A binder for this site has to solve two chemical problems at once. One stretch of the surface is crowded with lysines and arginines, with only a lone glutamate nearby to offset them. Right beside it lie exposed glycines and a few greasy side chains, which offer little charge to hold on to. A good partner therefore has to place acids and flat, oily groups side by side, each over the correct patch.

The target was UPF0235 protein KDA68_10360 from a Planctomycetaceae bacterium, and the binder was an antibody Fv, a heavy-chain and a light-chain variable domain. All structures and outcomes described here were computed, not measured, so nothing said about binding is an experimental finding. Residues are numbered sequentially along each chain shown, not by an antibody scheme.

Target sequence: MSDLPPYLEAHPDGVLVTVQARAGGSRNAITETQGDALKMMVTQVPEKGKANKVLCEVLARGLGLRKSQVELISGETSPRKKFLIRGTTVDELALRLASN

Starting binder: VH: EVQLLESGGGLVQPGGSLRLSCAASGFNIIDEWMMWVRQAPGKGLEWVSGIAFFNSFAVYADSVKGRFTISRDNSKNTLYLQMNSLRAEDTAVYYCAYDPLVFIDGGEPDIWGQGTMVTVSS VL: DIQMTQSPSTLSASVGDRVTITCRASQSIDDDLAWYQQKPGKAPKLLIYKADNLASGVPSRFSGSGSGTEFTLTISSLQPDDFATYYCQQDEYGITFGQGTKVEIK

The predicted pose of the binder on its target:
């Protein structure tokens, strides 16, 4: 029916999202939804998970989710990260990412 | 100078409708998680609705879901709350605001409007 | 759903008193808690964000502490301008406010 982003994967507890992140950027944003990863930017520098917490907040408030739904699963020290978003489906999340 | 100014409140009968507006100046509402919060006379604060900043996806408190619609017009930098099927318990001052717990870096002051009163009464 | 419970509901105090207000969350909210001050007929004003960070322009007699489920707002020496109602807010599980604490002159 719809072309689903390749960076969304079904998971028993929700959806895995592959993110390419840039810390220390000019703004907190979801910057690109096309490609093999969801591209994101945060103004926080990489420091003991501070950038990772801001990335969770950007995902949550950018897409209209609760902060508690979003958990970093892997890539704590890597710009390429996987997040688990609970309480949603691939189809639902794809619609939120396409709402432009 | 950053400001939010609500308007559109008034007296309405049960079952009626109102549309609230929140004009923003000094920042772009597309960059913020905007919300409506209400306060019944003599009561505490109650979150009503919010709108996602990346998309315009709306979230609602259970008490208003299906009756209220949040939206925005980015070209007018204005947030809206369409309130339908109004009930007496919807009587409150309605504030527009953004959530200070998102993207706060260095203690930026929060922004609330001064509120607009909605009275739902026969 | 998360409940935020403030205590006390009402507090009588004199100028110069140390005032402490508690907010409890029904589940852990990490440090995602804000405190607001509200005077009659006015919008709420942010005092504390992320549990213990003082907002810009807020006097240093205000402080916040706590994490997880229990949080405290302290006014070290109450001033006439501080008689108001105080609310806590969380945003980890949606957005929820406490019921409020009214600080009245003794």
């Amino acid at each position: 029916m719809s072309d689903l982003p390749p960076y969304l994967e079904a998971h028993p507890d929700g959806v895995l999202v592959t993110v390419q992140a840039r810390a220390g950027g000019s703004r907190n944003a979801i910057t690109e939804t096309q490609g093999d990863a969801l591209k994101m930017m945060v103004t926080q520098v990489p420091e003991k998970g501070k950038a990772n917490k801001v990335l969770c907040e950007v995902l949550a408030r950018g897409l209209g989710l609760r902060k508690s739904q979003v958990e970093l699963i892997s890539g704590e020290t890597s710009p390429r990260k996987k997040f688990l978003i609970r309480g949603t489906t691939v189809d639902e999340l794809a619609l939120r990412l396409a709402s432009n | 100078e950053v400001q939010l100014l609500e308007s559109g409140g008034g007296l309405v009968q049960p079952g009626g409708s109102l549309r609230l507006s929140c004009a923003a100046s000094g920042f772009n509402i597309i960059d913020e998680w905007m919300m409506w919060v209400r306060q019944a006379p003599g009561k505490g604060l109650e979150w009503v609705s919010g709108i996602a900043f990346f998309n315009s996806f709306a979230v609602y408190a259970d008490s208003v879901k299906g009756r209220f619609t949040i939206s925005r017009d980015n070209s007018k930098n204005t947030l809206y709350l369409q309130m339908n099927s109004l009930r007496a318990e919807d009587t409150a001052v309605y504030y527009c605001a953004y959530d200070p717990l998102v993207f706060i870096d260095g203690g930026e002051p929060d922004i609330w409007g001064q509120g607009t009163m909605v009275t739902v009464s026969s | 759903d998360i409940q935020m419970t403030q205590s006390p509901s009402t507090l009588s105090a004199s100028v110069g008193d140390r005032v402490t207000i508690t907010c409890r969350a029904s589940q852990s909210i990490d440090d995602d808690l804000a405190w607001y001050q509200q005077k009659p007929g006015k919008a709420p004003k942010l005092l504390i964000y992320k549990a213990d960070n003082l907002a810009s322009g807020v006097p240093s007699r205000f402080s916040g502490s706590g994490s997880g489920t229990e949080f405290t707002l302290t006014i070290s020496s109450l001033q006439p301008d501080d008689f108001a109602t105080y609310y806590c807010q969380q945003d980890e599980y949606g957005i929820t406010f406490g019921q409020g604490t009214k600080v009245e002159i003794k």

In the starting model, heavy-chain Phe53 and Phe54 in CDR-H2 covered target Gly62 and its neighbors, Val58 on one side and Ile30 and Leu63 on the other. Light-chain Asp30, Asp31 and Asp32 in CDR-L1 faced target Lys53, while Asp91 in CDR-L3 paired with target Arg61 and Lys67. That design was the first reference. At each step, replacements were made together on the current reference, so credit or blame usually belongs to the group.

The first step combined heavy-chain A52F/F57Y, both in CDR-H2, with light-chain D32S in CDR-L1. It ranked far worse, and the reference stayed. Ala52 had rested on target Leu63, Phe57 on Arg96, and Asp32 had formed salt bridges with Lys53 and Lys67. The variant had no dependable predicted placement, so its new contacts cannot be described. One likely cost was the loss of a negative charge between two lysines.

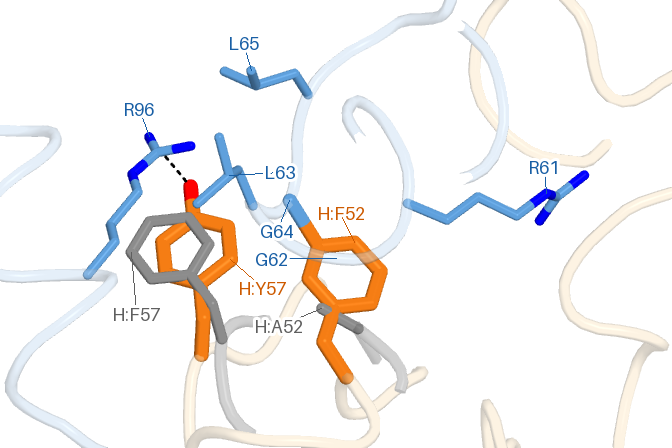
Heavy-chain A52F and F57Y near target Arg61, Gly62, Leu63, Gly64, Leu65 and Arg96, with old side chains in gray, new ones in orange and target residues in blue. The close-ups each come from a single predicted structure, whose polar contacts are dashed; the text goes by what most predictions agree on, which may be fewer bonds.

Next came heavy-chain F54L in CDR-H2 with light-chain D91Y in CDR-L3. The predicted effect was strongly negative, and the reference was kept. Phe54 had filled the space around target Ile30, Thr33, Gly62, Leu63 and Leu97; Asp91 had held Arg61 and Lys67 through salt bridges. Again the model could not settle the variant on the target. Leucine is smaller than phenylalanine and lacks its flat ring, which may have left the greasy patch poorly covered.

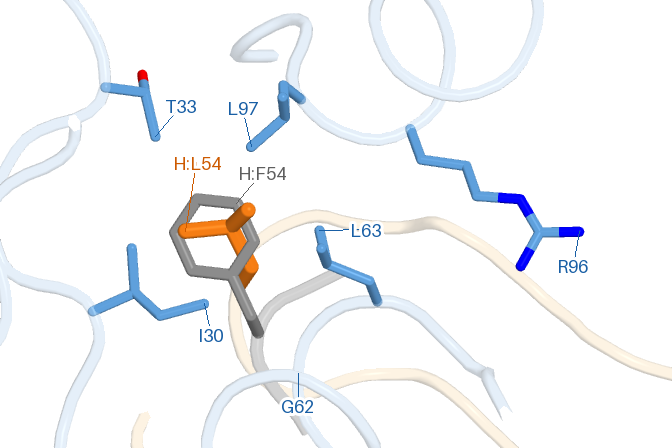
Heavy-chain F54L near target Ile30, Thr33, Gly62, Leu63, Arg96 and Leu97.

The third step stayed within CDR-L3: light-chain D91L/E92D/Y93F. Together these were predicted to be damaging, though less severely, and the reference did not change. Before the step, Glu92 had bonded through its backbone to target Lys67 and Ser68, and Tyr93 had lain against Ser68. No trustworthy pose emerged to show what replaced those contacts. Putting an oily leucine where an aspartate had faced Arg61 and Lys67 is a plausible part of the cost.

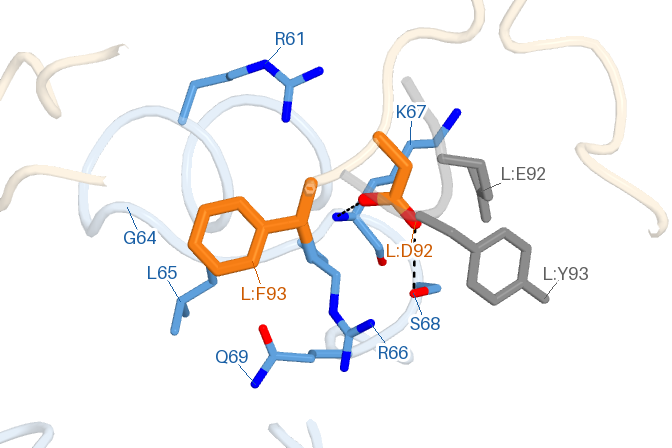
Light-chain E92D and Y93F near target Arg61, Gly64, Leu65, Arg66, Lys67, Ser68 and Gln69.

Then heavy-chain N55I in CDR-H2 and L101T in CDR-H3 were joined with light-chain G94W in CDR-L3. This set ranked better and became the new reference. Asn55 had used its side chain to bond to the backbone of target Arg96; Ile55 instead packed on Leu63 and Arg96. Leu101 had reached Lys67 through its backbone, and Thr101 now made a hydrogen bond to the same lysine. Gly94 had only grazed the target, whereas Trp94 lay across Gly64, Leu65 and Arg66. The added nonpolar surface probably helped, but the three replacements were never separated.

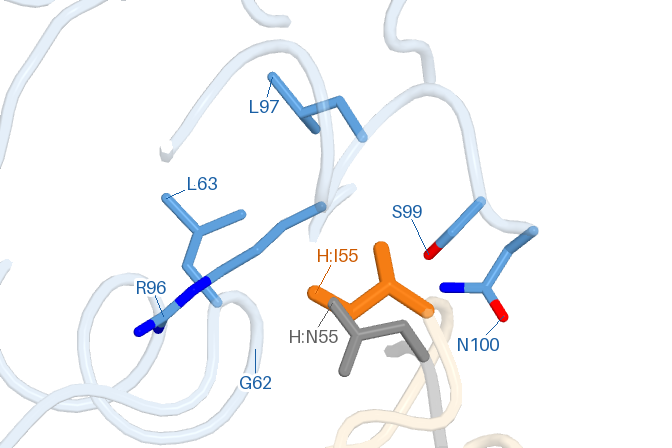
Heavy-chain N55I near target Gly62, Leu63, Arg96, Leu97, Ser99 and Asn100.

On that new reference, the following step placed heavy-chain G106L in CDR-H3 alongside light-chain D30W in CDR-L1 and D91N in CDR-L3. It ranked far worse and was not carried forward. Gly106 had made no steady contact and Asp30 had only brushed target Lys53, but Asp91 was still paired with Arg61 and Lys67. The variant's placement was too uncertain to read. Two acids had been removed from a strongly basic area, which may account for some of the drop.

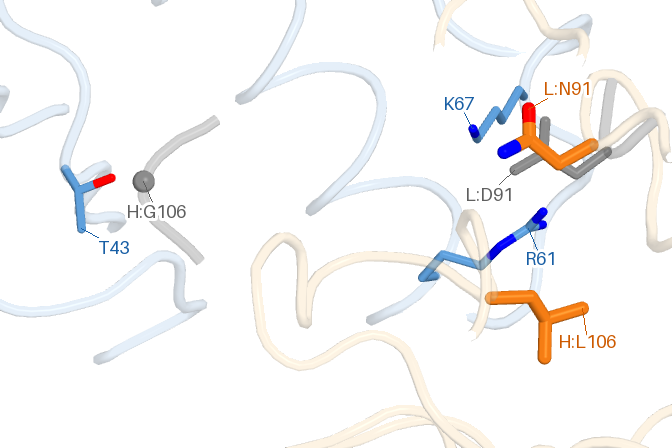
Light-chain D91N and heavy-chain G106L, laid onto the earlier design's pose, near target Thr43, Arg61 and Lys67.

Heavy-chain W33F in CDR-H1 and F53L in CDR-H2 were then tried with light-chain E92L in CDR-L3. The predicted effect was negative, so the reference remained. Phe33 still packed on target Arg61, as Trp33 had, and Leu92 kept its neighbor's bonds to Lys67 and Ser68. The clearer change was at position 53, where leucine held on to Arg61 but gave up the packing that Phe53 had made on Val58 and Gly62. Its smaller side chain is a reasonable explanation for that lost coverage.

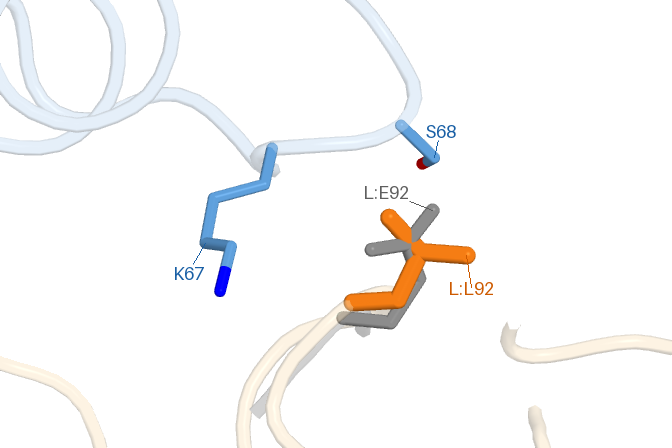
Light-chain E92L near target Lys67 and Ser68.

The next step used heavy-chain F103T in CDR-H3 and light-chain K50D/D91Q, in CDR-L2 and CDR-L3. It was predicted to be tolerated, ranking about level with the reference, which was retained. Phe103 had packed on target Asn28; Thr103 bonded to Arg27 and Asn28. Lys50 had paired with Glu57, while Asp50 paired with Lys53 instead. Gln91 kept the backbone bond to Arg61 but lost the salt bridges to Arg61 and Lys67. Gains and losses in polar contacts may simply have offset one another.

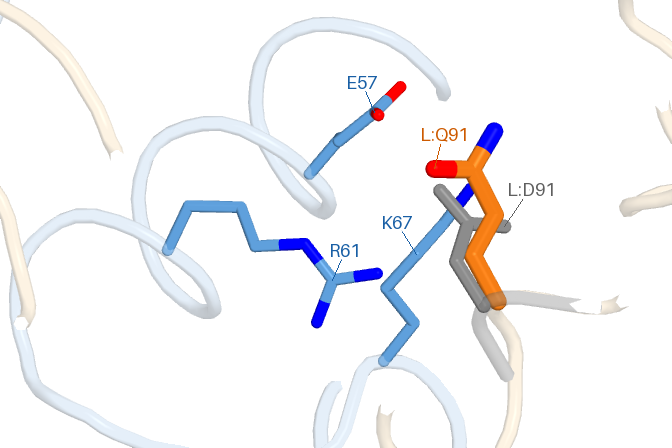
Light-chain D91Q near target Glu57, Arg61 and Lys67.

Two heavy-chain replacements followed, W33F/G106E, in CDR-H1 and CDR-H3. The pair was predicted to be advantageous and became the reference. Phe33 again packed on target Arg61, much as tryptophan had. The larger change was at position 106: Gly106 had touched nothing steadily, whereas Glu106 packed on Arg27, Asn28 and Thr43 and hydrogen-bonded to Asn28. An acidic, polar side chain plausibly suits this corner, which contains both an arginine and an asparagine.

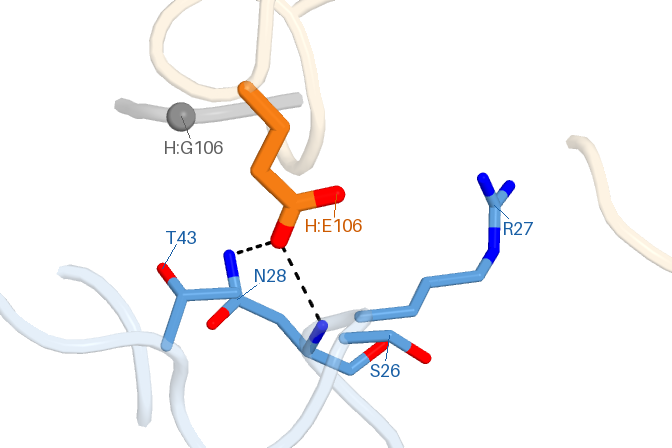
Heavy-chain G106E near target Ser26, Arg27, Asn28 and Thr43.

With that design as the reference, heavy-chain D31R/E32P in CDR-H1 was combined with V102G in CDR-H3. The result ranked far worse, and the reference stood. Asp31 had bonded to target Arg27 through its backbone, Glu32 had formed a salt bridge with the same arginine, and Val102 had packed on Glu57, Val58 and Arg61. The variant gave no reliable pose. Glycine has no side chain with which to replace valine's packing, a possible contributor among the three.

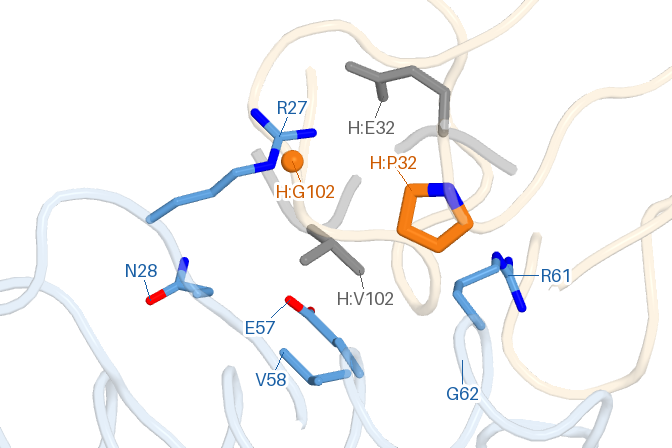
Heavy-chain V102G and E32P, laid onto the earlier design's pose, near target Arg27, Asn28, Glu57, Val58, Arg61 and Gly62.

Heavy-chain I30S/E32P in CDR-H1 then accompanied light-chain E92L in CDR-L3. As a group they were predicted to be damaging, and the reference was unchanged. Position 30 made no steady contact before or after. Pro32 lost the salt bridge to target Arg27, and Leu92 kept nearly all of Glu92's contacts with Lys67 and Ser68. Elsewhere, Phe103 lost its packing on Arg27 and Asn28. The contacts do not show which replacement mattered most.

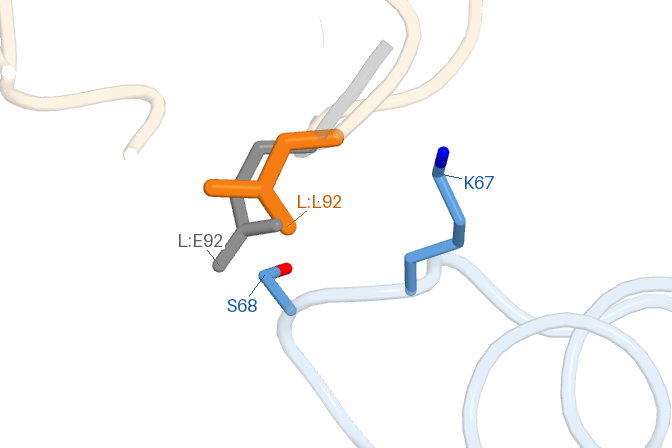
Light-chain E92L, on the later reference, near target Lys67 and Ser68.

The heavy chain alone was altered in the next step, F57V/V59P in CDR-H2 and E106S in CDR-H3. It ranked worse and was set aside. Phe57 had packed on target Gly64 and Arg96, Val59 had barely met Gly64, and Glu106 had engaged Arg27, Asn28 and Thr43. None of the three new residues made a steady contact, and the whole binder sat differently on the target. Serine is short and uncharged, so it may have been unable to do what glutamate did, but the shifted pose makes blame hard to assign.

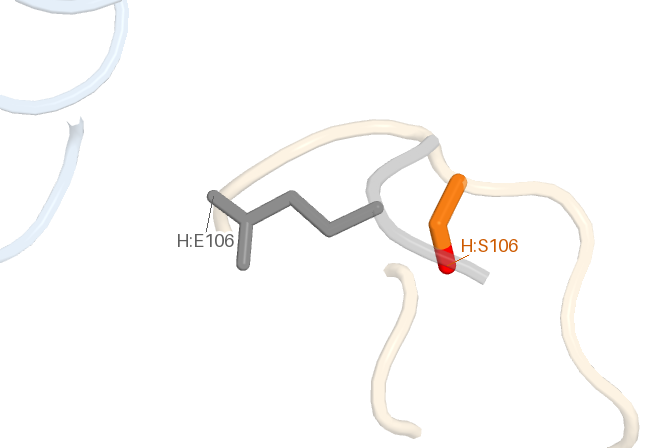
Heavy-chain E106S, with the old binder laid onto the new pose and no target residue close enough to be drawn.

Heavy-chain F33Y/F54R/F57M, spanning CDR-H1 and CDR-H2, came next. The predicted effect was strongly negative, leaving the reference in place. Phe33 had packed on target Arg61, Phe54 on Ile30, Thr33, Gly62 and Asn100, and Phe57 on Gly64 and Arg96. No confident arrangement was found for the replacements. A charged arginine is a poor match for the oily contact with Ile30, which could explain part of the fall.

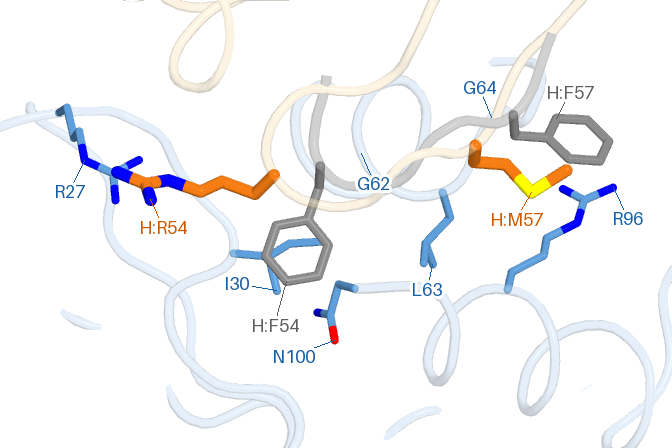
Heavy-chain F54R and F57M near target Arg27, Ile30, Gly62, Leu63, Gly64, Arg96 and Asn100.

After that, heavy-chain F53M/F54I in CDR-H2 was paired with light-chain I95D in CDR-L3. This ranked far worse, and the reference held. Met53 made no steady contact, although Phe53 had covered target Val58, Arg61 and Gly62. Ile54 kept only Ile30 from the set Phe54 had touched. Asp95 did gain a salt bridge with Arg61, but that did not rescue the prediction. Losing two aromatic rings at once seems the likeliest cause.

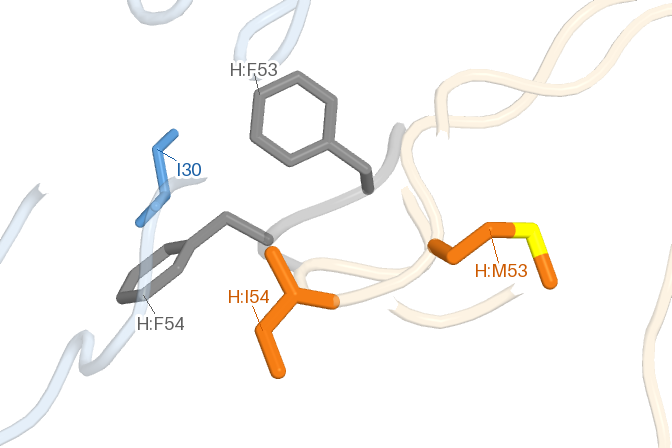
Heavy-chain F54I and F53M near target Ile30, with the old binder laid onto the new pose.

Heavy-chain E32P in CDR-H1 and light-chain I95F in CDR-L3 were the next pair. They were predicted to be damaging, and the reference was not replaced. Pro32 gave up the salt bridge to target Arg27, although neighboring Asp31 formed one instead. Phe95 packed on Arg61, which Ile95 had scarcely met. Meanwhile, Phe53 lost its contacts with Val58 and Arg61, a loss that may have outweighed the new ring.

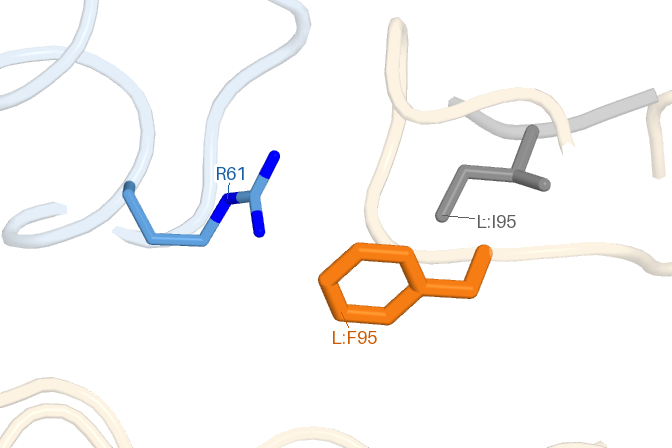
Light-chain I95F near target Arg61.

Heavy-chain D31R/E32P in CDR-H1 returned, this time with light-chain Y93E in CDR-L3. The set ranked better and became the reference. Arg31 sat near target Arg27, a like charge, and Pro32 made no steady contact, so neither offers an obvious benefit. Glu93, by contrast, kept Tyr93's packing on Ser68 and added a hydrogen bond there, plus a salt bridge with Arg66. That new pairing of opposite charges is the most plausible source of the gain, though it was not tested alone.

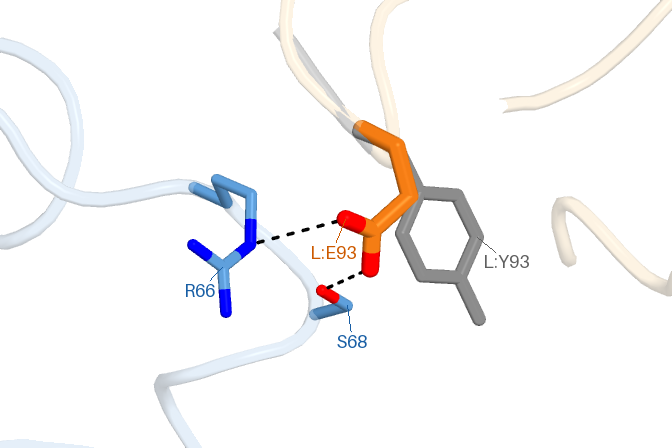
Light-chain Y93E near target Arg66 and Ser68.

From this reference, heavy-chain A52M/F53V in CDR-H2 was tried with light-chain D30A in CDR-L1. The predicted effect was strongly negative, and the reference was kept. Met52 packed on target Arg61 and Gly64, where Ala52 had made only light contact. Val53 lost everything Phe53 had held on Val58, Arg61 and Gly62, and Ala30 lost the salt bridge to Lys53. Valine's smaller, nonaromatic side chain probably could not cover the same surface.

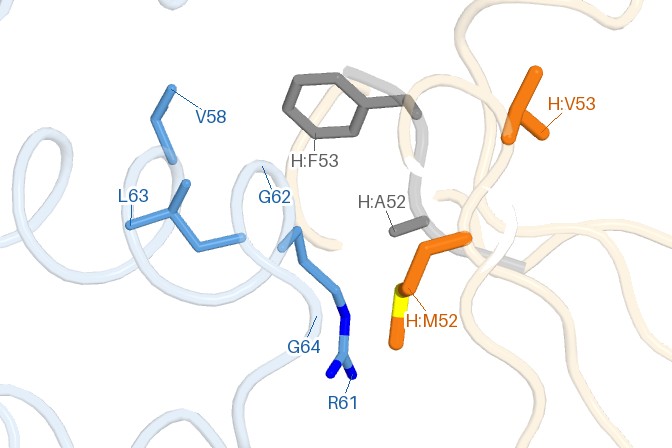
Heavy-chain A52M and F53V near target Val58, Arg61, Gly62, Leu63 and Gly64.

Heavy-chain F33Y/A52L/I55A, in CDR-H1 and CDR-H2, was also tried on that reference. It ranked far worse, and the reference stayed as it was. Tyr33 still packed on target Arg61, and Leu52 gained Gly64. Ala55 kept Arg96 but lost Leu63 and Asn100, while Phe53 lost Val58 and Arg61. Alanine is probably too small to reach what isoleucine had covered.

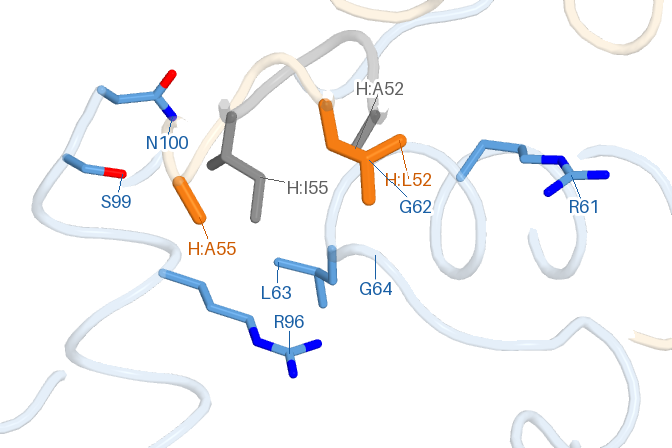
Heavy-chain I55A and A52L near target Arg61, Gly62, Leu63, Gly64, Arg96, Ser99 and Asn100.

The best design overall was therefore the one carrying heavy-chain D31R/E32P/W33F/N55I/L101T/G106E and light-chain Y93E/G94W. It ranked far better than the starting binder, and its predicted interface was confident.

Final binder: VH: EVQLLESGGGLVQPGGSLRLSCAASGFNIIRPFMMWVRQAPGKGLEWVSGIAFFISFAVYADSVKGRFTISRDNSKNTLYLQMNSLRAEDTAVYYCAYDPTVFIDEGEPDIWGQGTMVTVSS VL: DIQMTQSPSTLSASVGDRVTITCRASQSIDDDLAWYQQKPGKAPKLLIYKADNLASGVPSRFSGSGSGTEFTLTISSLQPDDFATYYCQQDEEWITFGQGTKVEIK

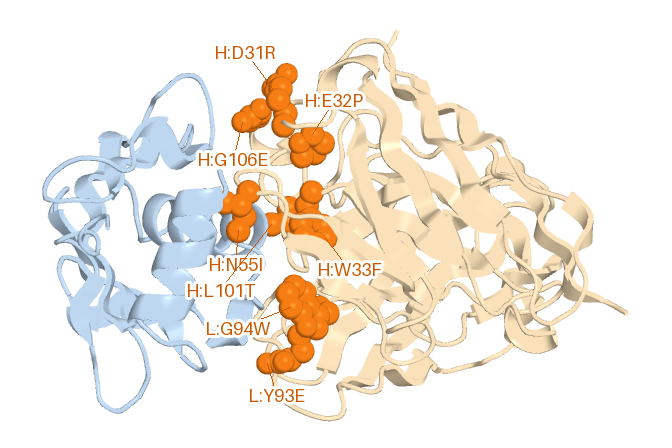
The whole final complex, with the target in pale blue, the binder in pale orange and the side chains that differ from the start shown as orange spheres.

So what did the predictions favor against this target? In the heavy chain, they favored large aromatics at 53 and 54, over target Gly62, Val58 and Ile30. Every set that replaced either one fell, whether with leucine, isoleucine, methionine, valine or arginine. Phe57 belongs with them, more tentatively. Position 55 appeared to suit a mid-sized oily residue such as isoleucine, and position 52 a small one, since all three sets that enlarged it ranked far worse. Phenylalanine worked at 33, while tyrosine appeared only in sets that fell.

In the light chain, the predictions favored acids facing the basic patch: Asp30, Asp31 and Asp32 toward target Lys53, Asp91 toward Arg61 and Lys67, and Glu93 toward Arg66. Asp91 is less certain, because glutamine was tolerated there in one set. Trp94 added useful cover over Gly64 and Leu65, and Glu92 is best left alone, as every set that changed it ranked worse. On the far side, heavy-chain Glu106 suited Arg27 and Asn28 better than serine appeared to.

What to avoid is trimming the central aromatics, crowding position 52, or stripping several acids at once. Heavy-chain Pro32 stays unresolved, having appeared in both falling and rising sets. Because replacements always came in groups, these are leanings of the model, and each would need testing alone.